Researcher: The target is a TonB C-terminal domain-containing protein from Myxococcia, possibly just one domain of it. The site consists mostly of loops near the two ends of its sequence, with some helix and strand.

The target sequence: MTPPVLVAGPPLEYTQQALDREVEGVMVVECMVAVDGTVHACRVLKSLPFMDRTVVENLEHRRYKPATLGGKSLDVQYTFTIRLKIPR

The starting antibody Fv: VH: EVQLVESGGGLVQPGGSLRLSCAASGFTYRNYSMHWVRQAPGKGLEWVAGINTNVDETYYADSVKGRFTISADTSKNTAYLQMNSLRAEDTAVYYCARASITRSYFLDYWGQGTLVTVSS VL: DIQMTQSPSSLSASVGDRVTITCRASQFVNSKYLAWYQQKPGKAPKLLIYGASSLQSGVPSRFSGSGSGTDFTLTISSLQPEDFATYYCQQSWNYPSTFGQGTKVEIK

This is the structural model for those sequences.
């Protein structure tokens, strides 16, 4: 089984609130990646302050080459790990 | 006062390499992604590469993918463009520019550019 | 990739004229990620409009932007001699980010 591969999407934006509070860490978000390459039905498994909506919206605007099994595309539930850091 | 100062341009033979630098000052560097945009003589603007160190993401135009590498040293407030396997069509003025990571990545300040000439 | 096509490629107009430049995307662009730039000869580009319609600080109010989806417009309500320049649209909705080919505005 081949995993989904990112093709296109908008840049991730920090909210001003998260940036001002120097929020950093790992978010974990689980979404469906459909055979048409769209992302939907996202659920935040590990949250960061002020970032949940922005990250989910970013993921939902991405386009993927869908997952395949035996050369055929299929819908998959995929776990996204988003690392946010404030460089020192 | 915001400043972006490009350096490292020059004359290079086809197949050669150059490293461009963009030294930034006058703003909180971590609030911005850094970008390179080039303009061939008499031609339009072409976005080349971008880096967002807050998410460890780099992005490239198809025309440079595999040949150019963008990087940043946040301790020096400096972005770099390593250009390998240079071709005549890479001849351009290279601008660095910044975009706020909270405002949809508009290039709100640009440097004055550095000229790269790729010629035999 | 999203291709941005500007119209016209060039124009000449008189001081005081209303000038309209269009930018068409090959696919949907969220207007928050659409910008317009002005470039004068020998100078770096300067941001005019962000988010399709928001005026950047220090830009004269005769500049305005509108549009959504695939069709965007930059308008100069009363052309001034200092507006002689080339204008570019840019989308940053999907990487790679792309510019239109530019519109050169000449003052008669």
């Amino acid at each position: 089984m081949t995993p989904p591969v990112l093709v296109a999407g908008p840049p991730l934006e920090y909210t001003q609130q998260a940036l001002d509070r120097e929020v950093e860490g790992v978010m974990v978000v689980e979404c469906m990646v459909a055979v048409d390459g769209t992302v939907h039905a996202c659920r935040v498994l590990k949250s960061l302050p002020f970032m949940d909506r922005t990250v989910v919206e970013n993921l939902e605007h991405r386009r993927y080459k869908p997952a395949t099994l035996g050369g055929k595309s299929l819908d998959v539930q995929y776990t996204f790990t988003i690392r946010l850091k404030i460089p020192r | 006062e915001v400043q972006l100062v490009e350096s490292g341009g020059g004359l290079v033979q086809p197949g050669g390499s150059l490293r461009l630098s963009c030294a930034a000052s006058g703003f909180t560097y971590r609030n911005y992604s850094m970008h390179w945009v080039r303009q061939a003589p008499g031609k339009g603007l072409e976005w080349v590469a971008g880096i967002n160190t807050n998410v460890d993401e780099t992005y490239y135009a198809d025309s440079v993918k595999g040949r150019f590498t963008i990087s940043a040293d946040t301790s020096k407030n400096t972005a770099y463009l390593q250009m390998n396997s240079l071709r005549a069509e890479d001849t351009a003025v290279y601008y660095c520019a910044r975009a706020s990571i909270t405002r949809s990545y508009f290039l709100d300040y640009w440097g004055q550019g550095t000229l790269v000439t790729v010629s035999s | 990739d999203i291709q941005m096509t500007q119209s016209p490629s060039s124009l000449s107009a008189s001081v005081g004229d209303r000038v309209t430049i269009t930018c068409r995307a090959s696919q949907f662009v969220n207007s928050k990620y659409l910008a317009w730039y002005q470039q004068k000869p020998g100078k770096a580009p300067k941001l005019l409009i962000y988010g399709a319609s928001s005026l950047q600080s220090g830009v004269p109010s005769r500049f305005s932007g509108s549009g959504s989806g695939t069709d965007f417009t930059l308008t100069i309500s009363s052309l001034q001699p200092e507006d002689f320049a080339t204008y570019y649209c840019q989308q940053s909705w999907n990487y790679p980010s792309t510019f239109g080919q530019g519109t050169k505005v000449e003052i008669k």

Modeller: All structures and binding effects here are computed, and none has been tested by experiment. Antibody residues are marked HC or LC and numbered sequentially along each chain; unmarked residues are the target's. Each round builds on the best design so far, the parent sequence.

Researcher: Round 1 is HC I101→G/S104→R. The isoleucine rests against Y14 and pairs with its backbone, while the serine hydrogen-bonds to E13. True or false: the variant is predicted to bind less tightly than the parent sequence.

Modeller: True, far less tightly, and it has no reliable pose. Glycine may loosen the loop, or arginine may crowd it.

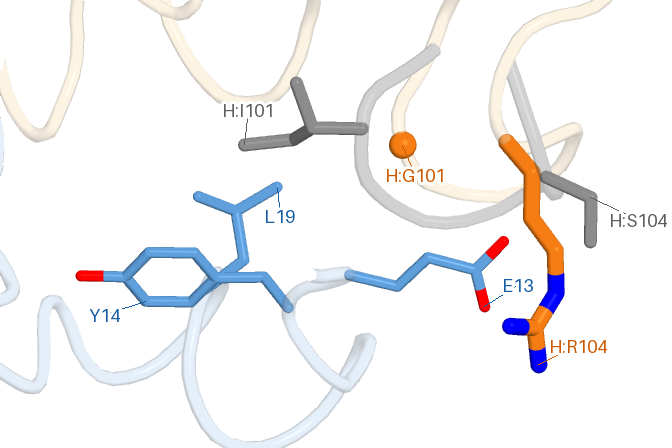
HC I101→G/S104→R overlaid near E13, Y14 and L19, with old side chains gray, new ones orange and target residues blue. The close-ups each come from a single predicted structure, whose polar contacts are dashed; the text goes by what most predictions agree on, which may be fewer bonds.

Researcher: Round 2 is HC R30→H/D56→F/E57→Y. The arginine forms a salt bridge with E22 and touches I86 and P87, the aspartate pairs with K85, and the glutamate grazes R62. A help, a hindrance, or neither?

Modeller: A large predicted hindrance, leaving no dependable placement. Removing two salt bridges at once may contribute.

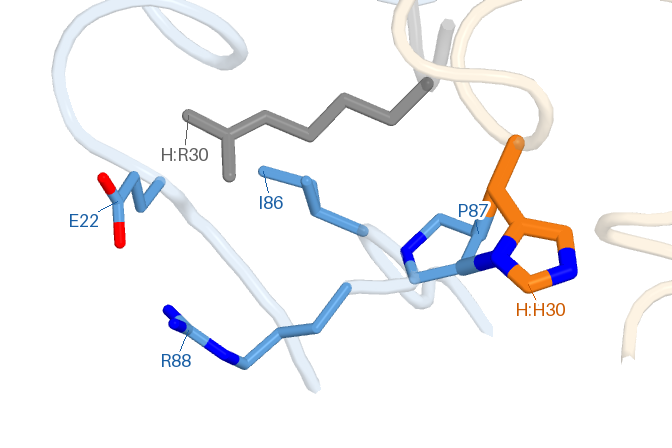
HC R30→H with E22, I86, P87 and R88.

Researcher: Round 3 is HC D56→Y/HC Y105→V/LC Y33→F. The aspartate pairs with K85. HC Y105 lies along P11, L12 and E13, bonding to the L12 backbone, and LC Y33 meets P10, P11 and E13. Upgrade or downgrade?

Modeller: A steep computed downgrade, with the binding position uncertain. I suspect the lost reach of HC Y105, though the three effects cannot be separated.

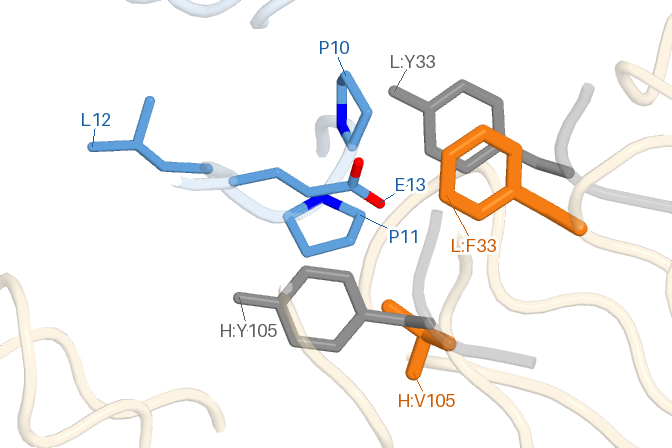
LC Y33→F/HC Y105→V with P10, P11, L12 and E13.

Researcher: Round 4, HC R30→T/D56→E, changes the partners of E22 and K85. True or false: predicted binding weakens.

Modeller: True, greatly, and no convincing complex emerges. Glutamate keeps the negative charge, which casts suspicion on losing the arginine, but the longer acid could also fit poorly.

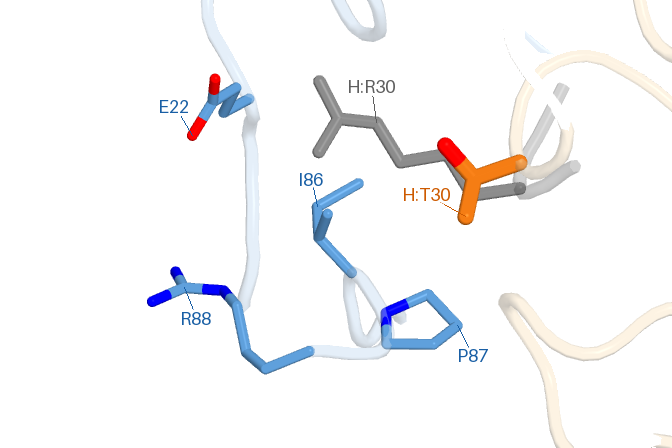
HC R30→T with E22, I86, P87 and R88.

Researcher: Round 5 is HC N52→I/N54→Q. The first asparagine brushes L12; the second touches Y14 and bonds to the K85 backbone through both backbone and side chain. Your verdict?

Modeller: A large predicted help, and this becomes the parent sequence. HC Q54 keeps Y14 and the backbone pairing while reaching P87. HC I52 grazes P11, and HC T102 settles against Q16. Better packing plausibly outweighs two losses: the HC D56 salt bridge, evidently dispensable here, and one bond from HC S104 to E13.

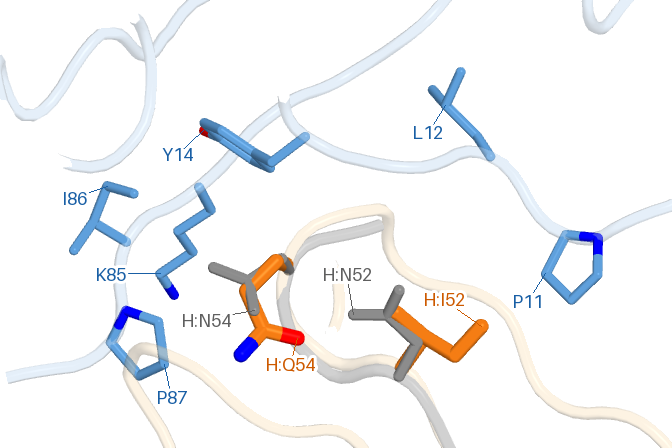
HC N52→I/N54→Q with P11, L12, Y14, K85, I86 and P87.

Researcher: Round 6 is HC T102→E/Y105→K. The threonine touches Y14, Q16 and L19, bonding to Q16, and the tyrosine covers P11 through E13. Is this an upgrade or a downgrade?

Modeller: A severe downgrade in the model, with no trustworthy pose. Charges probably sit badly against this partly nonpolar surface.

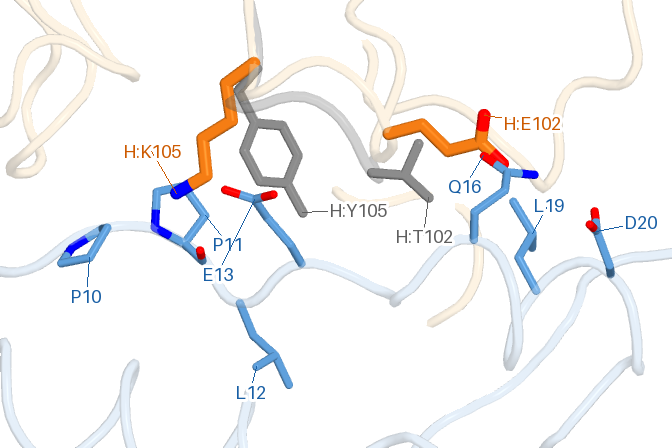
HC T102→E/Y105→K overlaid near P10 through E13, Q16, L19 and D20.

Researcher: Round 7 is HC Q54→V/T102→D. The glutamine spans Y14, K85 and P87, and the threonine meets Y14, Q16 and L19. True or false: we should expect looser binding.

Modeller: True, much looser is expected, and the placement is unresolved. Valine may lack glutamine's reach, and aspartate may be costly to shield from water.

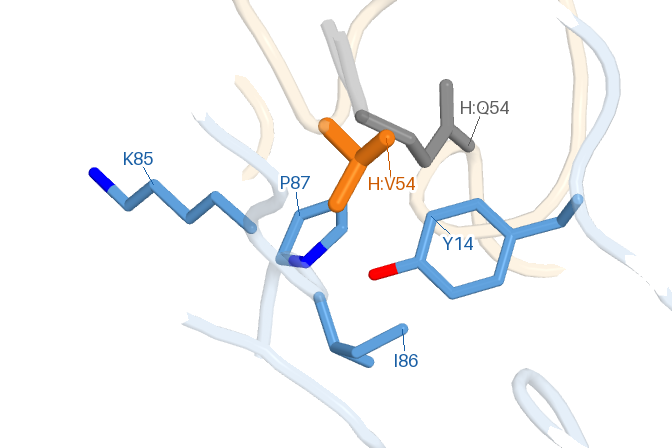
HC Q54→V overlaid near Y14, K85, I86 and P87.

Researcher: Round 8 is HC I101→L/HC T102→I/LC K32→D. Both HC residues touch Y14 and L19, the threonine also bonds to Q16, and the lysine pairs with E13. Help, hindrance, or neither?

Modeller: A major predicted hindrance, without a credible complex to inspect. An acid replacing the lysine could repel E13, although the reshaped HC loop may matter too.

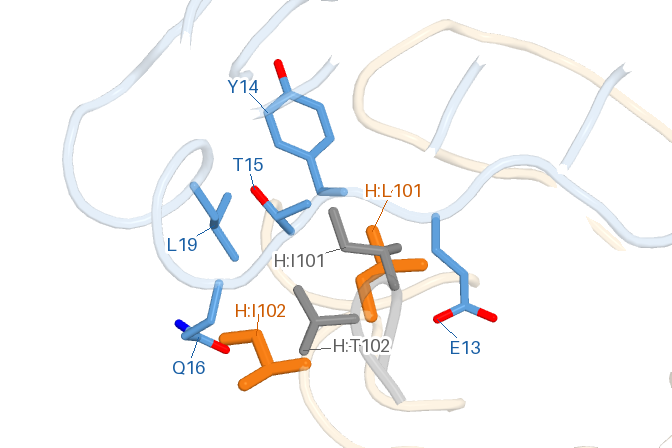
HC I101→L/T102→I overlaid near E13 through Q16 and L19.

Researcher: Round 9 is HC I101→V/LC Y33→W. The isoleucine contacts Y14 and L19, and the tyrosine now leans on and hydrogen-bonds to E13. Upgrade or downgrade?

Modeller: A predicted upgrade, and both mutations carry forward. HC V101 retains L19 and the Y14 backbone bond, LC W33 rests on P10, and the HC R103 backbone gains a bond to E13. Aromatic rings often stack well on proline, which may explain some of the gain.

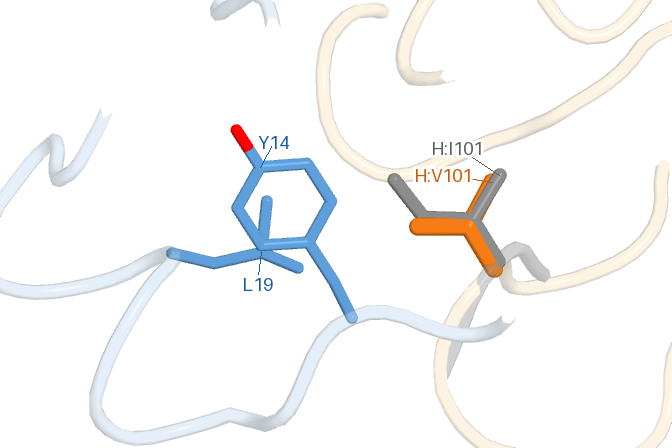
HC I101→V with Y14 and L19.

Researcher: Round 10 is HC Q54→G/LC Y95→V. The glutamine meets Y14, K85 and P87, and the tyrosine sits against P11. True or false: modelled affinity falls.

Modeller: True, sharply, and no pose is dependable. Both mutations shorten side chains, probably removing support in two places.

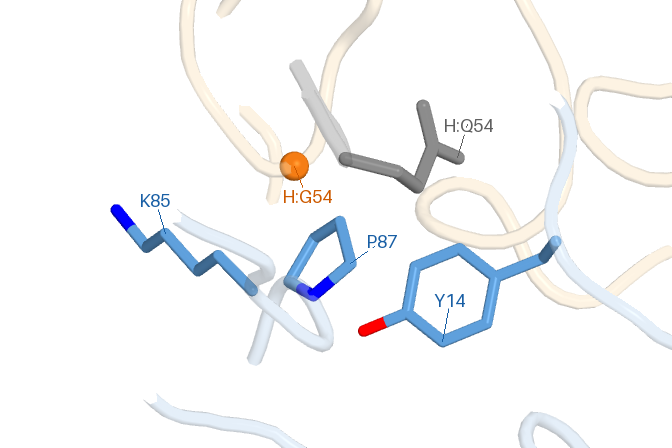
HC Q54→G overlaid near Y14, K85 and P87.

Researcher: Round 11 is HC T53→E/HC S104→H/LC S92→T. HC T53 skims K85 and P87, HC S104 bonds to E13 through its backbone, and LC S92 brushes P10 and P11. What is your verdict?

Modeller: A help to computed binding, giving a new parent sequence. HC H104 keeps the backbone bond and adds packing and a side-chain bond to E13. LC W33 gains P11 and E13, while the other two mutated residues stay peripheral. HC I52 and HC Y59 ease off P11, and HC R30 loses packing against E22 but keeps its salt bridge. Enclosing E13 more fully is the likeliest benefit.

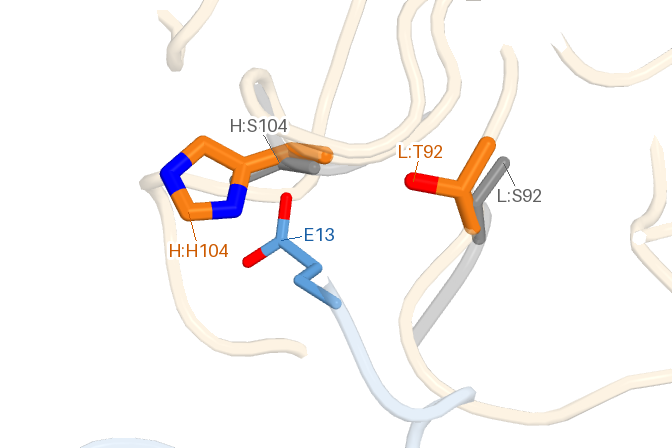
HC S104→H/LC S92→T with E13.

Researcher: Round 12 is HC R103→H/LC N94→H. The arginine's backbone bonds to E13, and the asparagine touches G9 and bonds to its backbone. An upgrade or a downgrade?

Modeller: Neither; a predicted sideways move, so the parent sequence stays. HC H103 preserves the backbone bond. LC H94 trades its hydrogen bond for contact across A8, G9 and P10, apparently an even exchange.

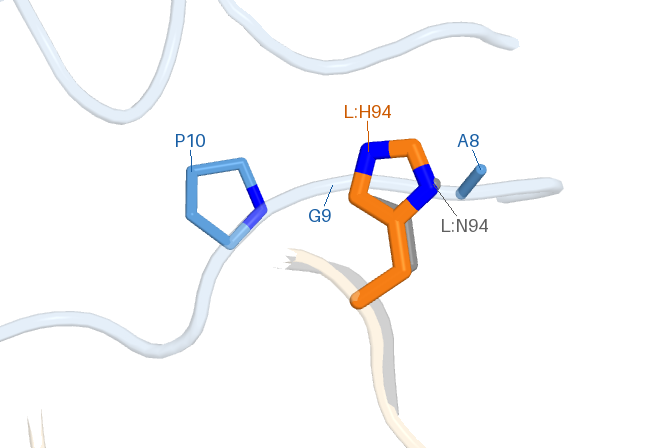
LC N94→H with A8, G9 and P10.

Researcher: Round 13 is HC E53→Y/T102→V/Y105→V. The glutamate grazes K85 and P87, the threonine now touches Y14 and T15, and the tyrosine covers P11 through E13. True or false: predicted binding is weaker.

Modeller: True, by a wide margin, with no reliable placement. As in round 3, valine may be a poor substitute for the tyrosine's ring and hydroxyl, though neither round isolates it.

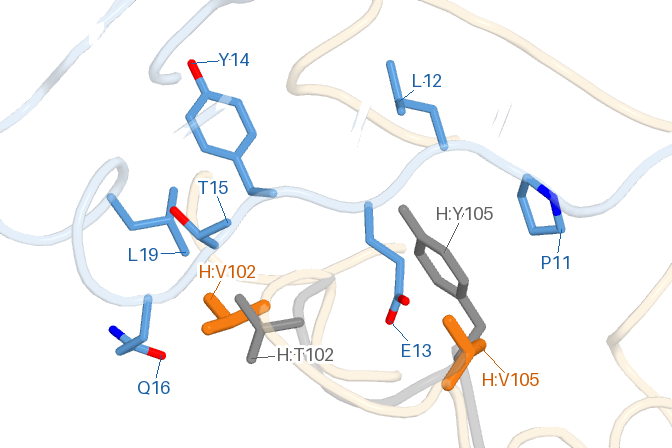
HC T102→V/Y105→V overlaid near P11 through Q16 and L19.

Researcher: Round 14 is HC N31→R/Q54→N/H104→P. The asparagine touches L19, the glutamine spans Y14, K85 and P87, and the histidine holds E13. Does this help, hinder, or neither?

Modeller: It hinders predicted binding badly, despite new salt bridges from HC R31 to D20 and LC K32 to E13. HC N54 gives up P87, HC P104 scarcely reaches E13, and HC R103 and HC Y105 lose their E13 contacts. Proline has no backbone NH to donate, so it probably disrupts that network.

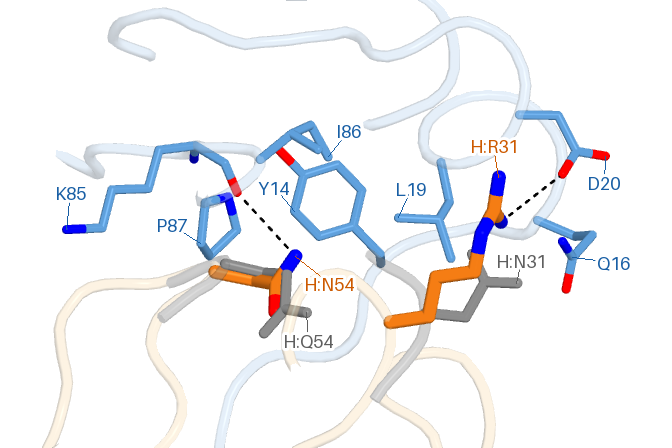
HC N31→R/Q54→N with Y14, Q16, L19, D20 and K85 through P87.

Researcher: Round 15 is HC Y29→E/R30→K/V55→T. The tyrosine has no stable target contact, the arginine engages E22 and I86, and the valine meets L12. Upgrade or downgrade?

Modeller: A modelled downgrade. HC E29 brushes L19 and HC T55 keeps L12, but HC K30 holds nothing consistently. Positive charge alone seems unable to replace arginine's longer, flat-ended side chain.

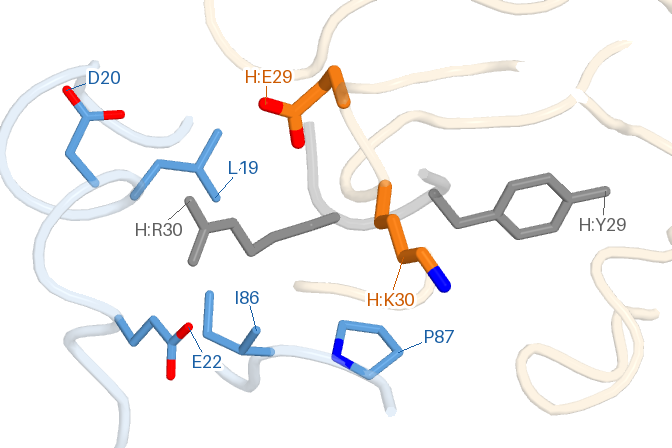
HC Y29→E/R30→K with L19, D20, E22, I86 and P87.

Researcher: Round 16 is HC Y59→M/R103→S. The tyrosine lightly touches P11, and the arginine's backbone bonds to E13. True or false: computed binding loosens.

Modeller: True, drastically. The antibody shifts, neither new residue keeps a lasting contact, and HC T102 leaves T15. The larger side chains may help position the loops, which would fit histidine being tolerated at HC 103.

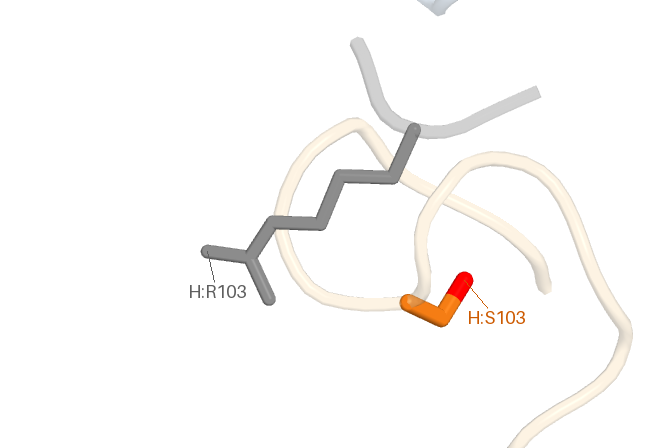
HC R103→S, with the earlier antibody overlaid on the new pose and no target residue near enough to draw.

Researcher: Round 17 is HC N31→V/V101→G. The asparagine meets L19, and the valine pairs with the Y14 backbone. Could you give me your verdict?

Modeller: A large predicted hindrance. Both contacts survive, so they do not explain it, although HC T102 loses T15 and HC R30 nears the like-charged R88. Glycine may make the loop too flexible, as suspected in round 1.

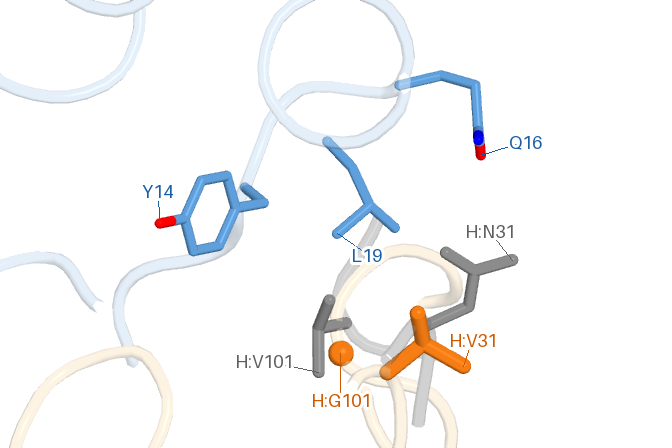
HC N31→V/V101→G with Y14, Q16 and L19.

Researcher: Round 18 is HC N31→R/T102→W/Y105→G. The asparagine touches L19, the threonine Y14 and T15, and the tyrosine P11 through E13. Is it an upgrade or a downgrade?

Modeller: A predicted downgrade. HC R31 pairs with D20 and HC W102 lies against Q16 and L19, but HC G105 hardly reaches E13. HC R103 loses its E13 bond, and LC W33 leaves P11 and E13. The new contacts may only partly repay the missing tyrosine.

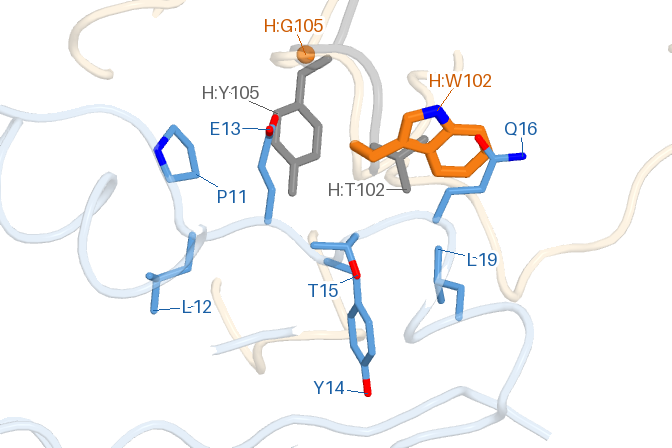
HC T102→W/Y105→G with P11 through Q16 and L19.

Researcher: Which design is best overall?

Modeller: The one from round 11, carrying HC N52→I/T53→E/N54→Q/I101→V/S104→H and LC Y33→W/S92→T. It is predicted to bind far better than the start, with a confidently modelled interface.

Its sequence: VH: EVQLVESGGGLVQPGGSLRLSCAASGFTYRNYSMHWVRQAPGKGLEWVAGIIEQVDETYYADSVKGRFTISADTSKNTAYLQMNSLRAEDTAVYYCARASVTRHYFLDYWGQGTLVTVSS VL: DIQMTQSPSSLSASVGDRVTITCRASQFVNSKWLAWYQQKPGKAPKLLIYGASSLQSGVPSRFSGSGSGTDFTLTISSLQPEDFATYYCQQTWNYPSTFGQGTKVEIK

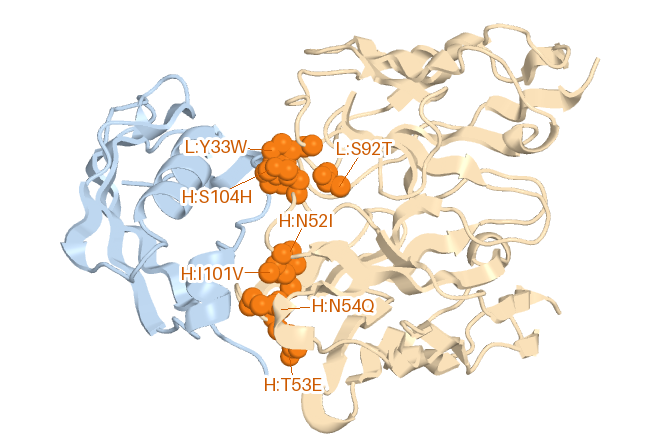
The final complex, with the target pale blue, the antibody pale orange and side chains that differ from the start as orange spheres.

Researcher: What does this target want from a binder?

Modeller: The predictions favor aromatic cover and hydrogen bonds along P10 through Y14. LC W33, LC W93, LC Y95 and HC Y105 cover the prolines. HC H104 and the HC R103 backbone hold E13, while the branched HC V101 pairs with the Y14 backbone beside a small, neutral HC T102. Elsewhere they favor glutamine at HC 54 to span Y14, K85 and P87, and arginine at HC 30 for E22.

Because the mutations come in groups, these individual preferences are inferences. The predictions argue against glycine at HC 101, acids at HC 102, proline at HC 104, and smaller or nonaromatic replacements for HC Y105. They also discourage shortening HC R30 or HC Q54, or trading the E13 network for a salt bridge at the edge of the site.